The target is the TnpV protein from Kitasatospora.

Target sequence: MNEYSRTAWRYWRVYRPQALADLPEPEAFFTNLGDQAEELETSLWLDLQEAALAESGTEDYEVRLGLSNMARMQAKEKVRAELIYLEKEEGTEHLELPA

Starting binder sequence: EREEEREREEREQEERDKKMIKRLKNFLKILEPIINEILEYLGEDHDDYDDERVQYLIDILYHALQDIAILEKQLFKIKRRMRRRRRRRRRRR

Here is the predicted structure of the unmutated complex.
């Protein structure tokens, strides 16, 4: 299980309790979801950083690493939106996640 | 018919995996020299070292090393997936 797996499981406990209860093998489900999320993050990261580096044209190592880090943060944001923070179940929208 | 579709899907996945391996390796080749340049700069004797500048470079270096670990993990996962798929193809043959 990876960080995406743990994040998704915590999110489902609060916002998707019926969907979570319906899973026959929750550990396998969230492990697979986390693996899919990591793979998508990597693909998006490479796409975003390649575009940013091509647009910048810089050879400055600090700038290049900064652009790559920004691309990874953007990729993480997209993955969380698409795979992790799925639609909340009715009656859960007002709840807050524990820190 | 079903067999032909499965073989086509496996070939397409094999090609996607090969392309991703190449992209991951190319990115690693870019990161490693950059990390070495930062380490060389930090290892030099600089009269004008600013604590904020040094900390900034250390933070960047830390993130770059994390990037390498992630890329190597993904590279390992893809290579393992390809080996398992190739073994299954040989057994079905």
């Amino acid at each position: 299980m990876n960080e995406y797996s743990r994040t998704a499981w915590r999110y489902w406990r609060v916002y998707r309790p019926q969907a979570l209860a319906d899973l026959p093998e929750p550990e396998a489900f969230f492990t697979n979801l986390g693996d899919q999320a990591e793979e998508l993050e990597t693909s998006l990261w490479l796409d975003l950083q390649e575009a940013a580096l091509a647009e910048s044209g810089t050879e400055d190592y600090e700038v290049r690493l900064g652009l790559s880090n920004m691309a990874r943060m953007q990729a993480k944001e997209k993955v969380r939106a698409e795979l992790i923070y799925l639609e909340k179940e009715e009656g859960t929208e007002h709840l807050e996640l524990p820190a | 018919e079903r067999e032909e579709e499965r073989e086509r899907e496996e070939r397409e996945q094999e090609e996607r995996d090969k392309k991703m391996i190449k992209r991951l390796k190319n990115f690693l080749k870019i990161l490693e020299p950059i990390i070495n340049e930062i380490l060389e700069y930090l290892g030099e004797d600089h009269d004008d070292y600013d604590d904020e500048r040094v900390q900034y470079l250390i933070d960047i270096l830390y993130h770059a090393l994390q990037d390498i670990a992630i890329l190597e993990k993904q590279l390992f996962k893809i290579k393992r997936r390809m080996r398992r798929r190739r073994r299954r193809r040989r057994r079905r043959r």

The structures here are computed rather than measured, so every effect on binding is a prediction.

## Positions 30 and 66

With phenylalanine in place of Ile30 and aspartate in place of Gln66, the binder scores above the starting design. On its first helix, Ile30 only grazes the target's Arg64, whereas the larger ring packs against Arg64 and Leu65. On its second helix, Asp66 turns a glancing contact with the target's Arg72 into a salt bridge. Either swap could account for the gain, and both pass into the parent, the best design so far.

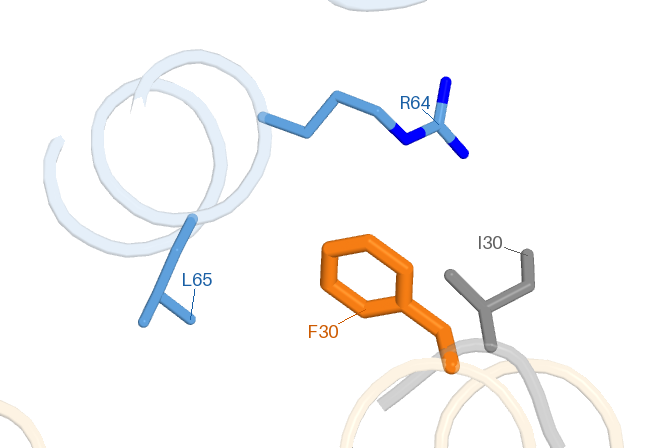
Phenylalanine in place of Ile30 beside target Arg64 and Leu65, with the old side chain gray, the new one orange and the target's residues blue. Only one of the repeated predictions is pictured each time, with dashes for its possible hydrogen bonds; only those that persist from model to model count as bonds in the text.

## Position 23

Lysine in place of the binder's Arg23 makes predicted binding weaker. Arginine packs on the target's Leu46 and pairs with both Asp47 and Glu50. Lysine keeps Leu46 and Asp47 and adds a hydrogen bond to Ser43, but gives up Glu50. The binder's Asp66 also loses its salt bridge. These lost charge pairs may explain the drop, and the parent stays.

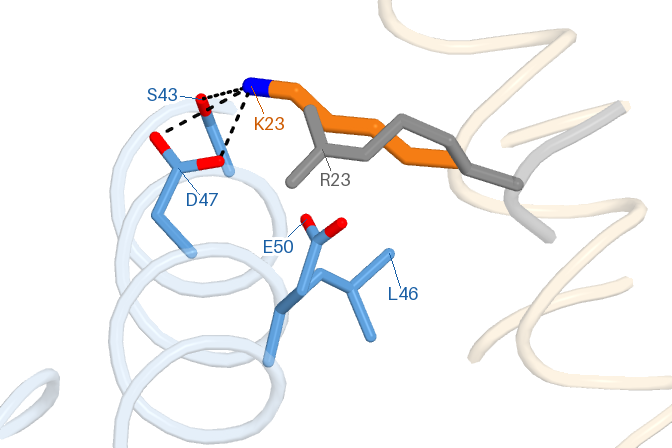
Lysine in place of Arg23, with target Ser43, Leu46, Asp47 and Glu50.

## Positions 23 and 68

Lysine in place of Arg23 returns with leucine in place of Ile68, and the pair is predicted to stabilize the complex. Lys23 behaves much as before, while the binder's Gln13 and Arg16 take up the target's Glu39 and its Arg81 lets go. Since lysine alone scores lower, Leu68 makes the difference in this background. Neither residue at 68 has a steady target contact, so the effect is probably indirect, perhaps through how the helices sit together. Both swaps are carried forward.

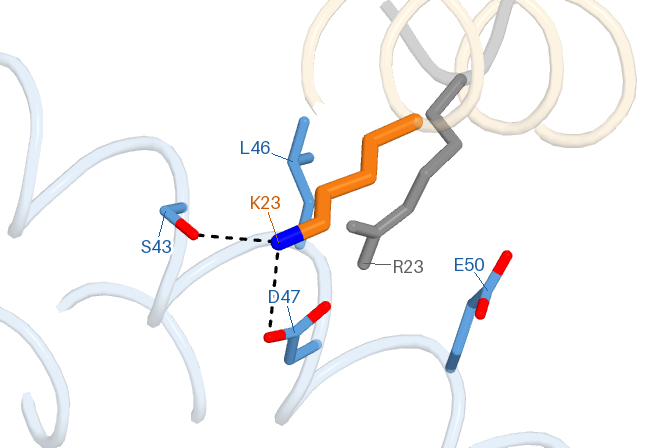
Lysine in place of Arg23, shown against target Ser43, Leu46, Asp47 and Glu50.

## Positions 57 and 74

A variant with tyrosine in place of Leu57 and glutamate in place of Gln74 scores far below the parent. The binder's Leu57 brushes the target's Tyr61, but tyrosine finds no lasting partner. Glu74 still rests on the target's Glu39 and Thr42, yet brings a negative charge close to Glu38. Repulsion is a plausible cost, though the bulk of Tyr57 may matter too. Neither swap is kept.

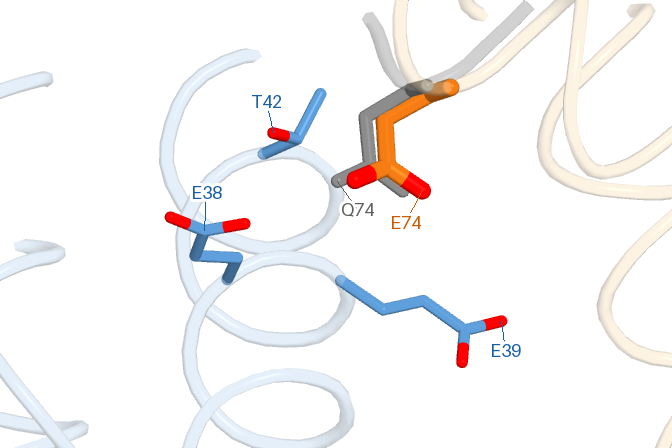
Glutamate in place of Gln74, with target Glu38, Glu39 and Thr42.

## Position 67

Asparagine in place of the binder's Asp67 is predicted to destabilize the complex. The two side chains are similar in shape, and both pack on the target's Trp45. What changes is the charge: in the starting design Asp67 pairs with the target's Arg72, so a neutral amide may forfeit some attraction. That bridge is not evident in this parent, which leaves the explanation tentative. Aspartate stays.

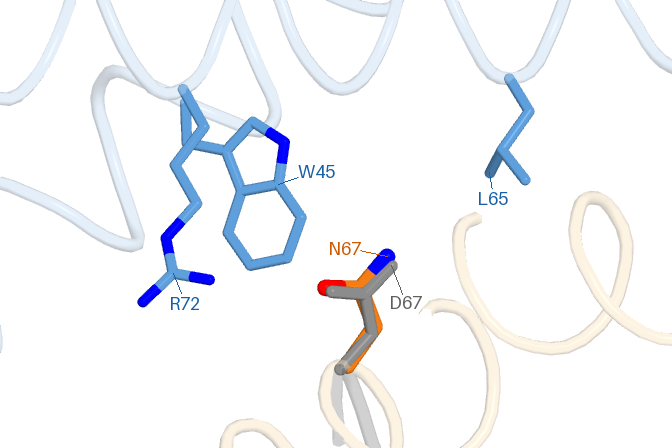
Asparagine in place of Asp67, with target Trp45, Leu65 and Arg72.

## Positions 17 and 67

Predicted binding is far weaker with serine in place of Asp17 and asparagine in place of Asp67. In the parent, Asp17 lies near the like-charged Glu39 of the target, and Asp67 packs on Trp45. The variant cannot be placed reliably on the target. Its drop exceeds that of Asn67 alone, which implicates Ser17 in this combination, perhaps because serine favors helices poorly. Removing an apparent repulsion need not help, and both swaps are dropped.

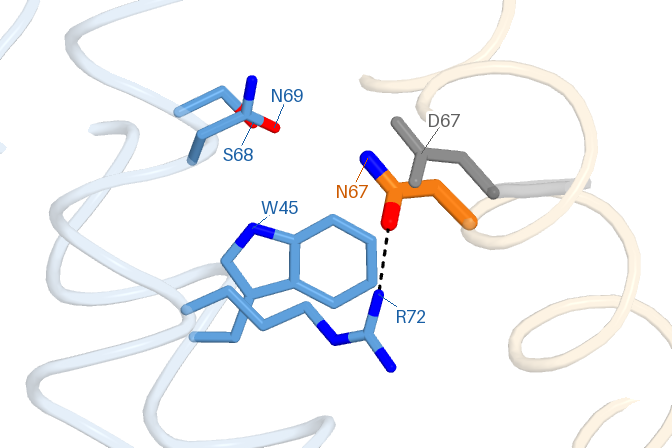
Asparagine in place of Asp67, with target Trp45, Ser68, Asn69 and Arg72.

## Position 74

With asparagine in place of Gln74, the design scores far below the parent. The binder's glutamine lies against the target's Glu39 and Thr42, while the variant has no dependable docking arrangement. Asparagine offers the same amide on a chain one carbon shorter and is a poorer helix former, so reach or helix stability may be at stake. Gln74 remains.

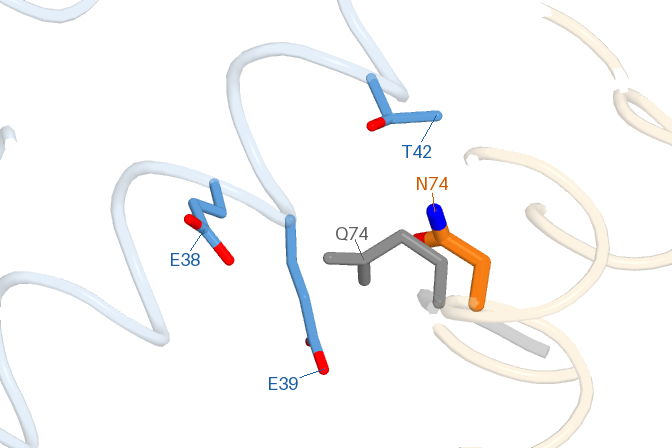
Asparagine in place of Gln74, with target Glu38, Glu39 and Thr42.

## Positions 16 and 53

Glutamine in place of Arg16, together with histidine in place of Arg53, gives weaker predicted binding. The binder's Arg16 forms a salt bridge with the target's Glu39, and its Arg53 pairs with Glu62 and hydrogen-bonds to Tyr61. Neither replacement holds a contact, although the binder's Arg81 returns to Glu39. Long, positive side chains seem to suit these acidic sites, but the two losses cannot be separated. Both arginines stay.

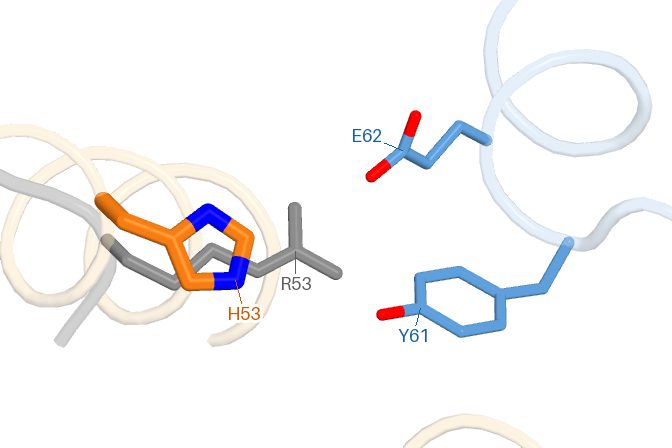
Histidine in place of Arg53, with target Tyr61 and Glu62.

## Positions 30 and 34

Histidine in place of Phe30 and threonine in place of Ile34 are together predicted to destabilize the complex greatly. In the parent, Phe30 nestles among the target's Gln49, Leu53, Arg64, Leu65 and Ser68, and Ile34 covers Tyr61 and Leu65. The variant's position on the target is uncertain. Both swaps put smaller, more polar groups on a largely hydrophobic patch, which probably undermines its packing. The parent is retained.

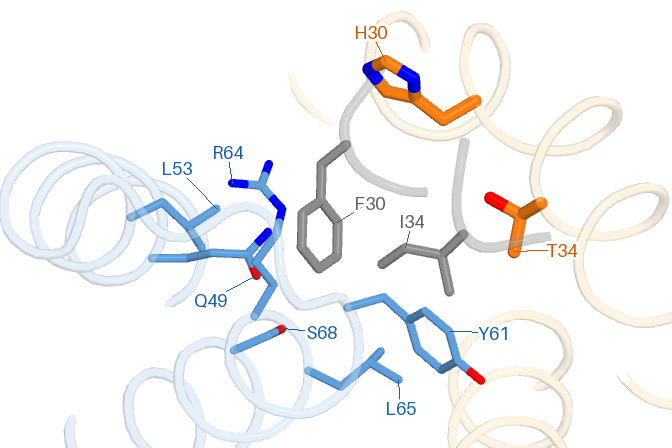
Histidine in place of Phe30 and threonine in place of Ile34, laid onto the parent's pose, with target Gln49, Leu53, Tyr61, Arg64, Leu65 and Ser68.

## Positions 30 and 60

The next variant has histidine in place of Phe30 and tyrosine in place of Ile60, and it scores far below the parent. His30 merely skims the target's Leu53 and Arg64, where phenylalanine packs broadly. Ile60 rests on the target's Leu65, but Tyr60 meets Tyr61 instead. The binder's Phe27 and Ile34 also lose packing, suggesting a shifted interface. His30 is common to this variant and the previous one, though never tested alone. Neither swap is adopted.

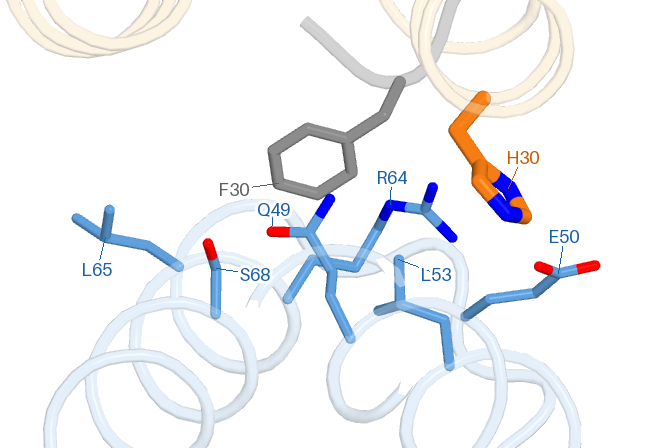
Histidine in place of Phe30, with target Gln49, Glu50, Leu53, Arg64, Leu65 and Ser68.

## Position 70

Predicted binding is stronger with alanine in place of the binder's Ile70. Isoleucine packs on the target's Arg72, which alanine hardly reaches. Elsewhere, the binder's Ile38 gains contact with the target's Tyr61, and Lys23 loses its packing on Asp47. The contacts offer no clear explanation. Alanine favors helices, and it may leave Arg72 more room to meet the binder's aspartates. This variant becomes the parent.

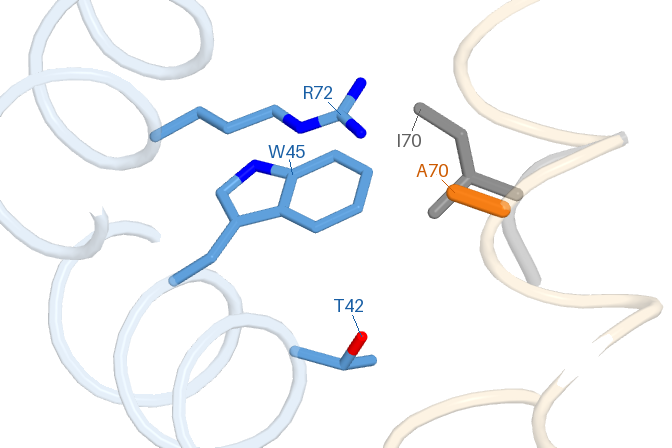
Alanine in place of Ile70, with target Thr42, Trp45 and Arg72.

## Positions 31 and 71

Phenylalanine in place of Leu31, combined with valine in place of Leu71, scores far below the parent. The binder's Leu31 makes no regular contact with the target, while Leu71 packs on the target's Trp45. No trustworthy pose emerges for the variant. Valine might fall short of the tryptophan, or phenylalanine might crowd the binder's own structure. Both leucines stay.

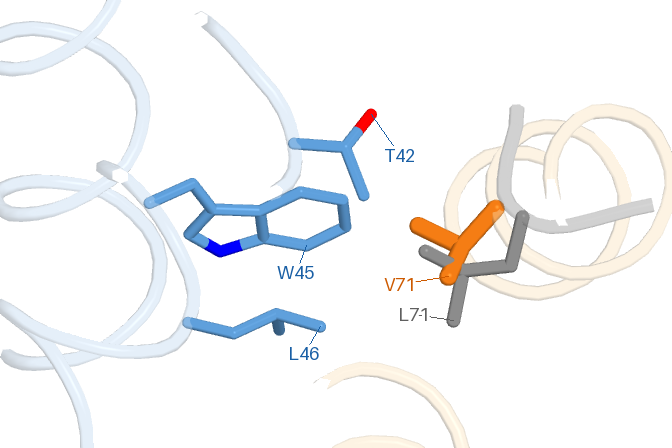
Valine in place of Leu71, laid onto the parent's pose, with target Thr42, Trp45 and Leu46.

## Positions 20 and 55

Leucine in place of Met20 and lysine in place of Gln55 make predicted binding much weaker. The binder's flexible methionine packs on the target's Thr42 and Ser43, whereas branched leucine only grazes them, along with Glu39 and Leu46. Position 55 has no steady target partner in either form. A looser fit at 20 is the more visible cause, though Lys55 cannot be excluded. The parent is unchanged.

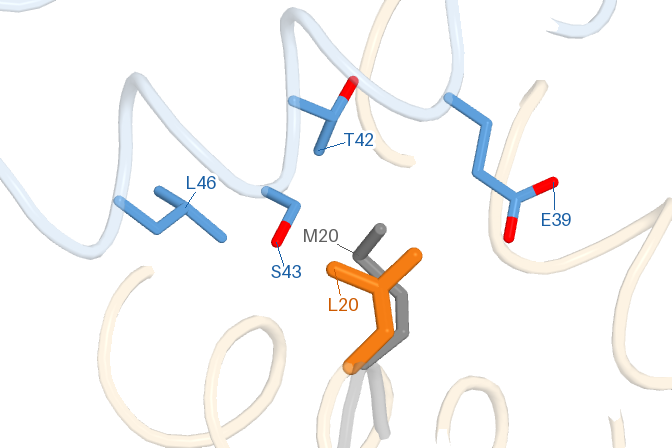
Leucine in place of Met20, with target Glu39, Thr42, Ser43 and Leu46.

## Positions 41 and 67

With aspartate in place of Tyr41 and asparagine in place of Asp67, the variant scores below the parent. Asp41 packs on and hydrogen-bonds to the target's Tyr61, where Tyr41 has no settled contact. Asn67 stays on the target's Trp45 but trades the salt bridge with Arg72 for hydrogen bonds to Asn69 and Arg72. The binder's Arg16 also loses its bridge to Glu39. As with the earlier Asn67 variants, the missing charge may be costly. Neither swap is kept.

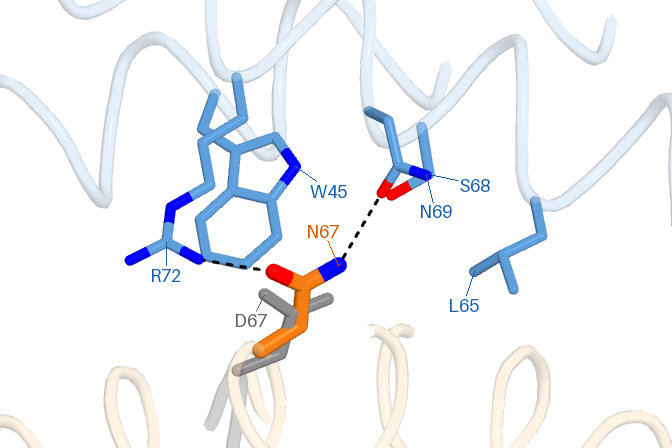
Asparagine in place of Asp67, with target Trp45, Leu65, Ser68, Asn69 and Arg72.

## Position 31

On its own, phenylalanine in place of the binder's Leu31 is predicted to destabilize the complex severely. Neither side chain holds a target contact, so the interface does not explain the loss; the ring may disturb packing between the binder's helices. This swap could account for the earlier drop with Val71, leaving valine's own effect unknown. Leu31 is retained.

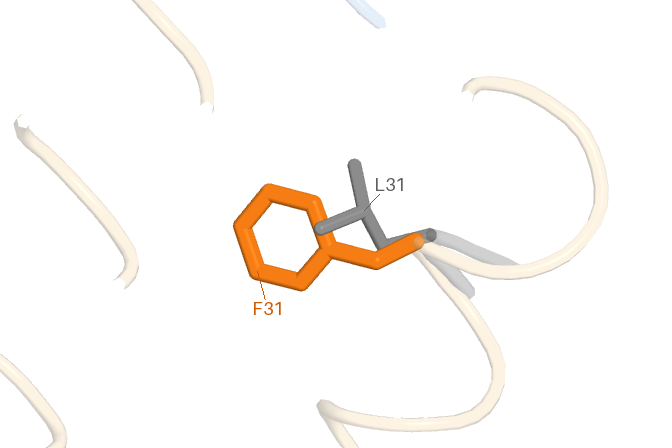
Phenylalanine in place of Leu31, with no target residue close enough to be drawn.

## Positions 57 and 70

Predicted binding is far weaker with isoleucine in place of Leu57 and glycine in place of Ala70. In the parent these residues only brush the target's Tyr61 and Arg72, respectively, and the variant has no convincing placement. Glycine tends to loosen a helix, and isoleucine branches close to the backbone, so either may unsettle the binder's second helix. Both swaps are dropped.

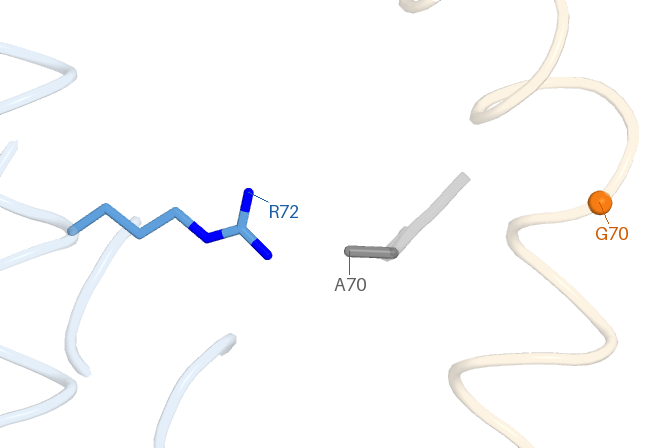
Glycine in place of Ala70, laid onto the parent's pose, with target Arg72.

## The final design

The best design carries Lys23, Phe30, Asp66, Leu68 and Ala70. It scores far above the start, and its interface is predicted with confidence.

Final sequence: EREEEREREEREQEERDKKMIKKLKNFLKFLEPIINEILEYLGEDHDDYDDERVQYLIDILYHALDDLAALEKQLFKIKRRMRRRRRRRRRRR

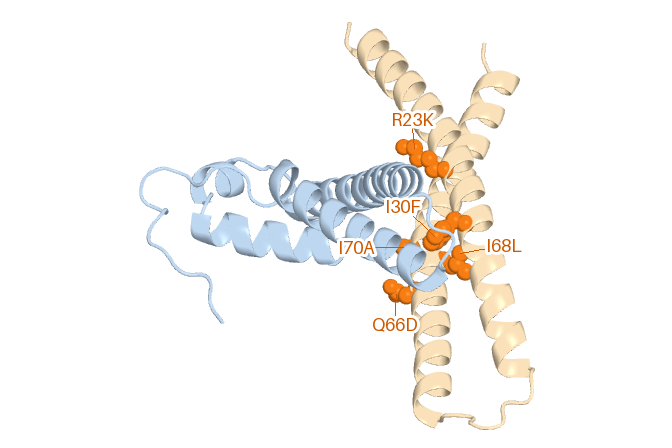
The final complex, with the target pale blue, the binder pale orange and the side chains that differ from the start as orange spheres.

The predictions favor a hydrophobic center on two binder helices. The binder's Phe30, Ile34 and Ile60 gather around the target's Leu65, and its Phe27 and Leu71 cover Trp45. Variants that make positions 30 and 34 polar, or put tyrosine at 60, score poorly, though only paired swaps test this. Beside the target's Thr42, the favored binder residues are the long, uncharged Met20 and Gln74.

Around that center, the predictions favor complementary charge. The binder's Arg16, Lys23, Arg53, Lys73 and Lys77 meet the target's Glu39, Asp47, Glu62, Glu38 and Asp35, while its Asp66 and Asp67 meet Arg72. Lysine at 23 is favored only in company with Leu68.

Residues with little or no target contact matter too, and the predictions favor leucine at binder positions 31, 57 and 68 and a small alanine at 70. They argue against phenylalanine at 31 and asparagine at 67 or 74, and, less certainly, against serine at 17, glycine at 70 and a negative charge at 74.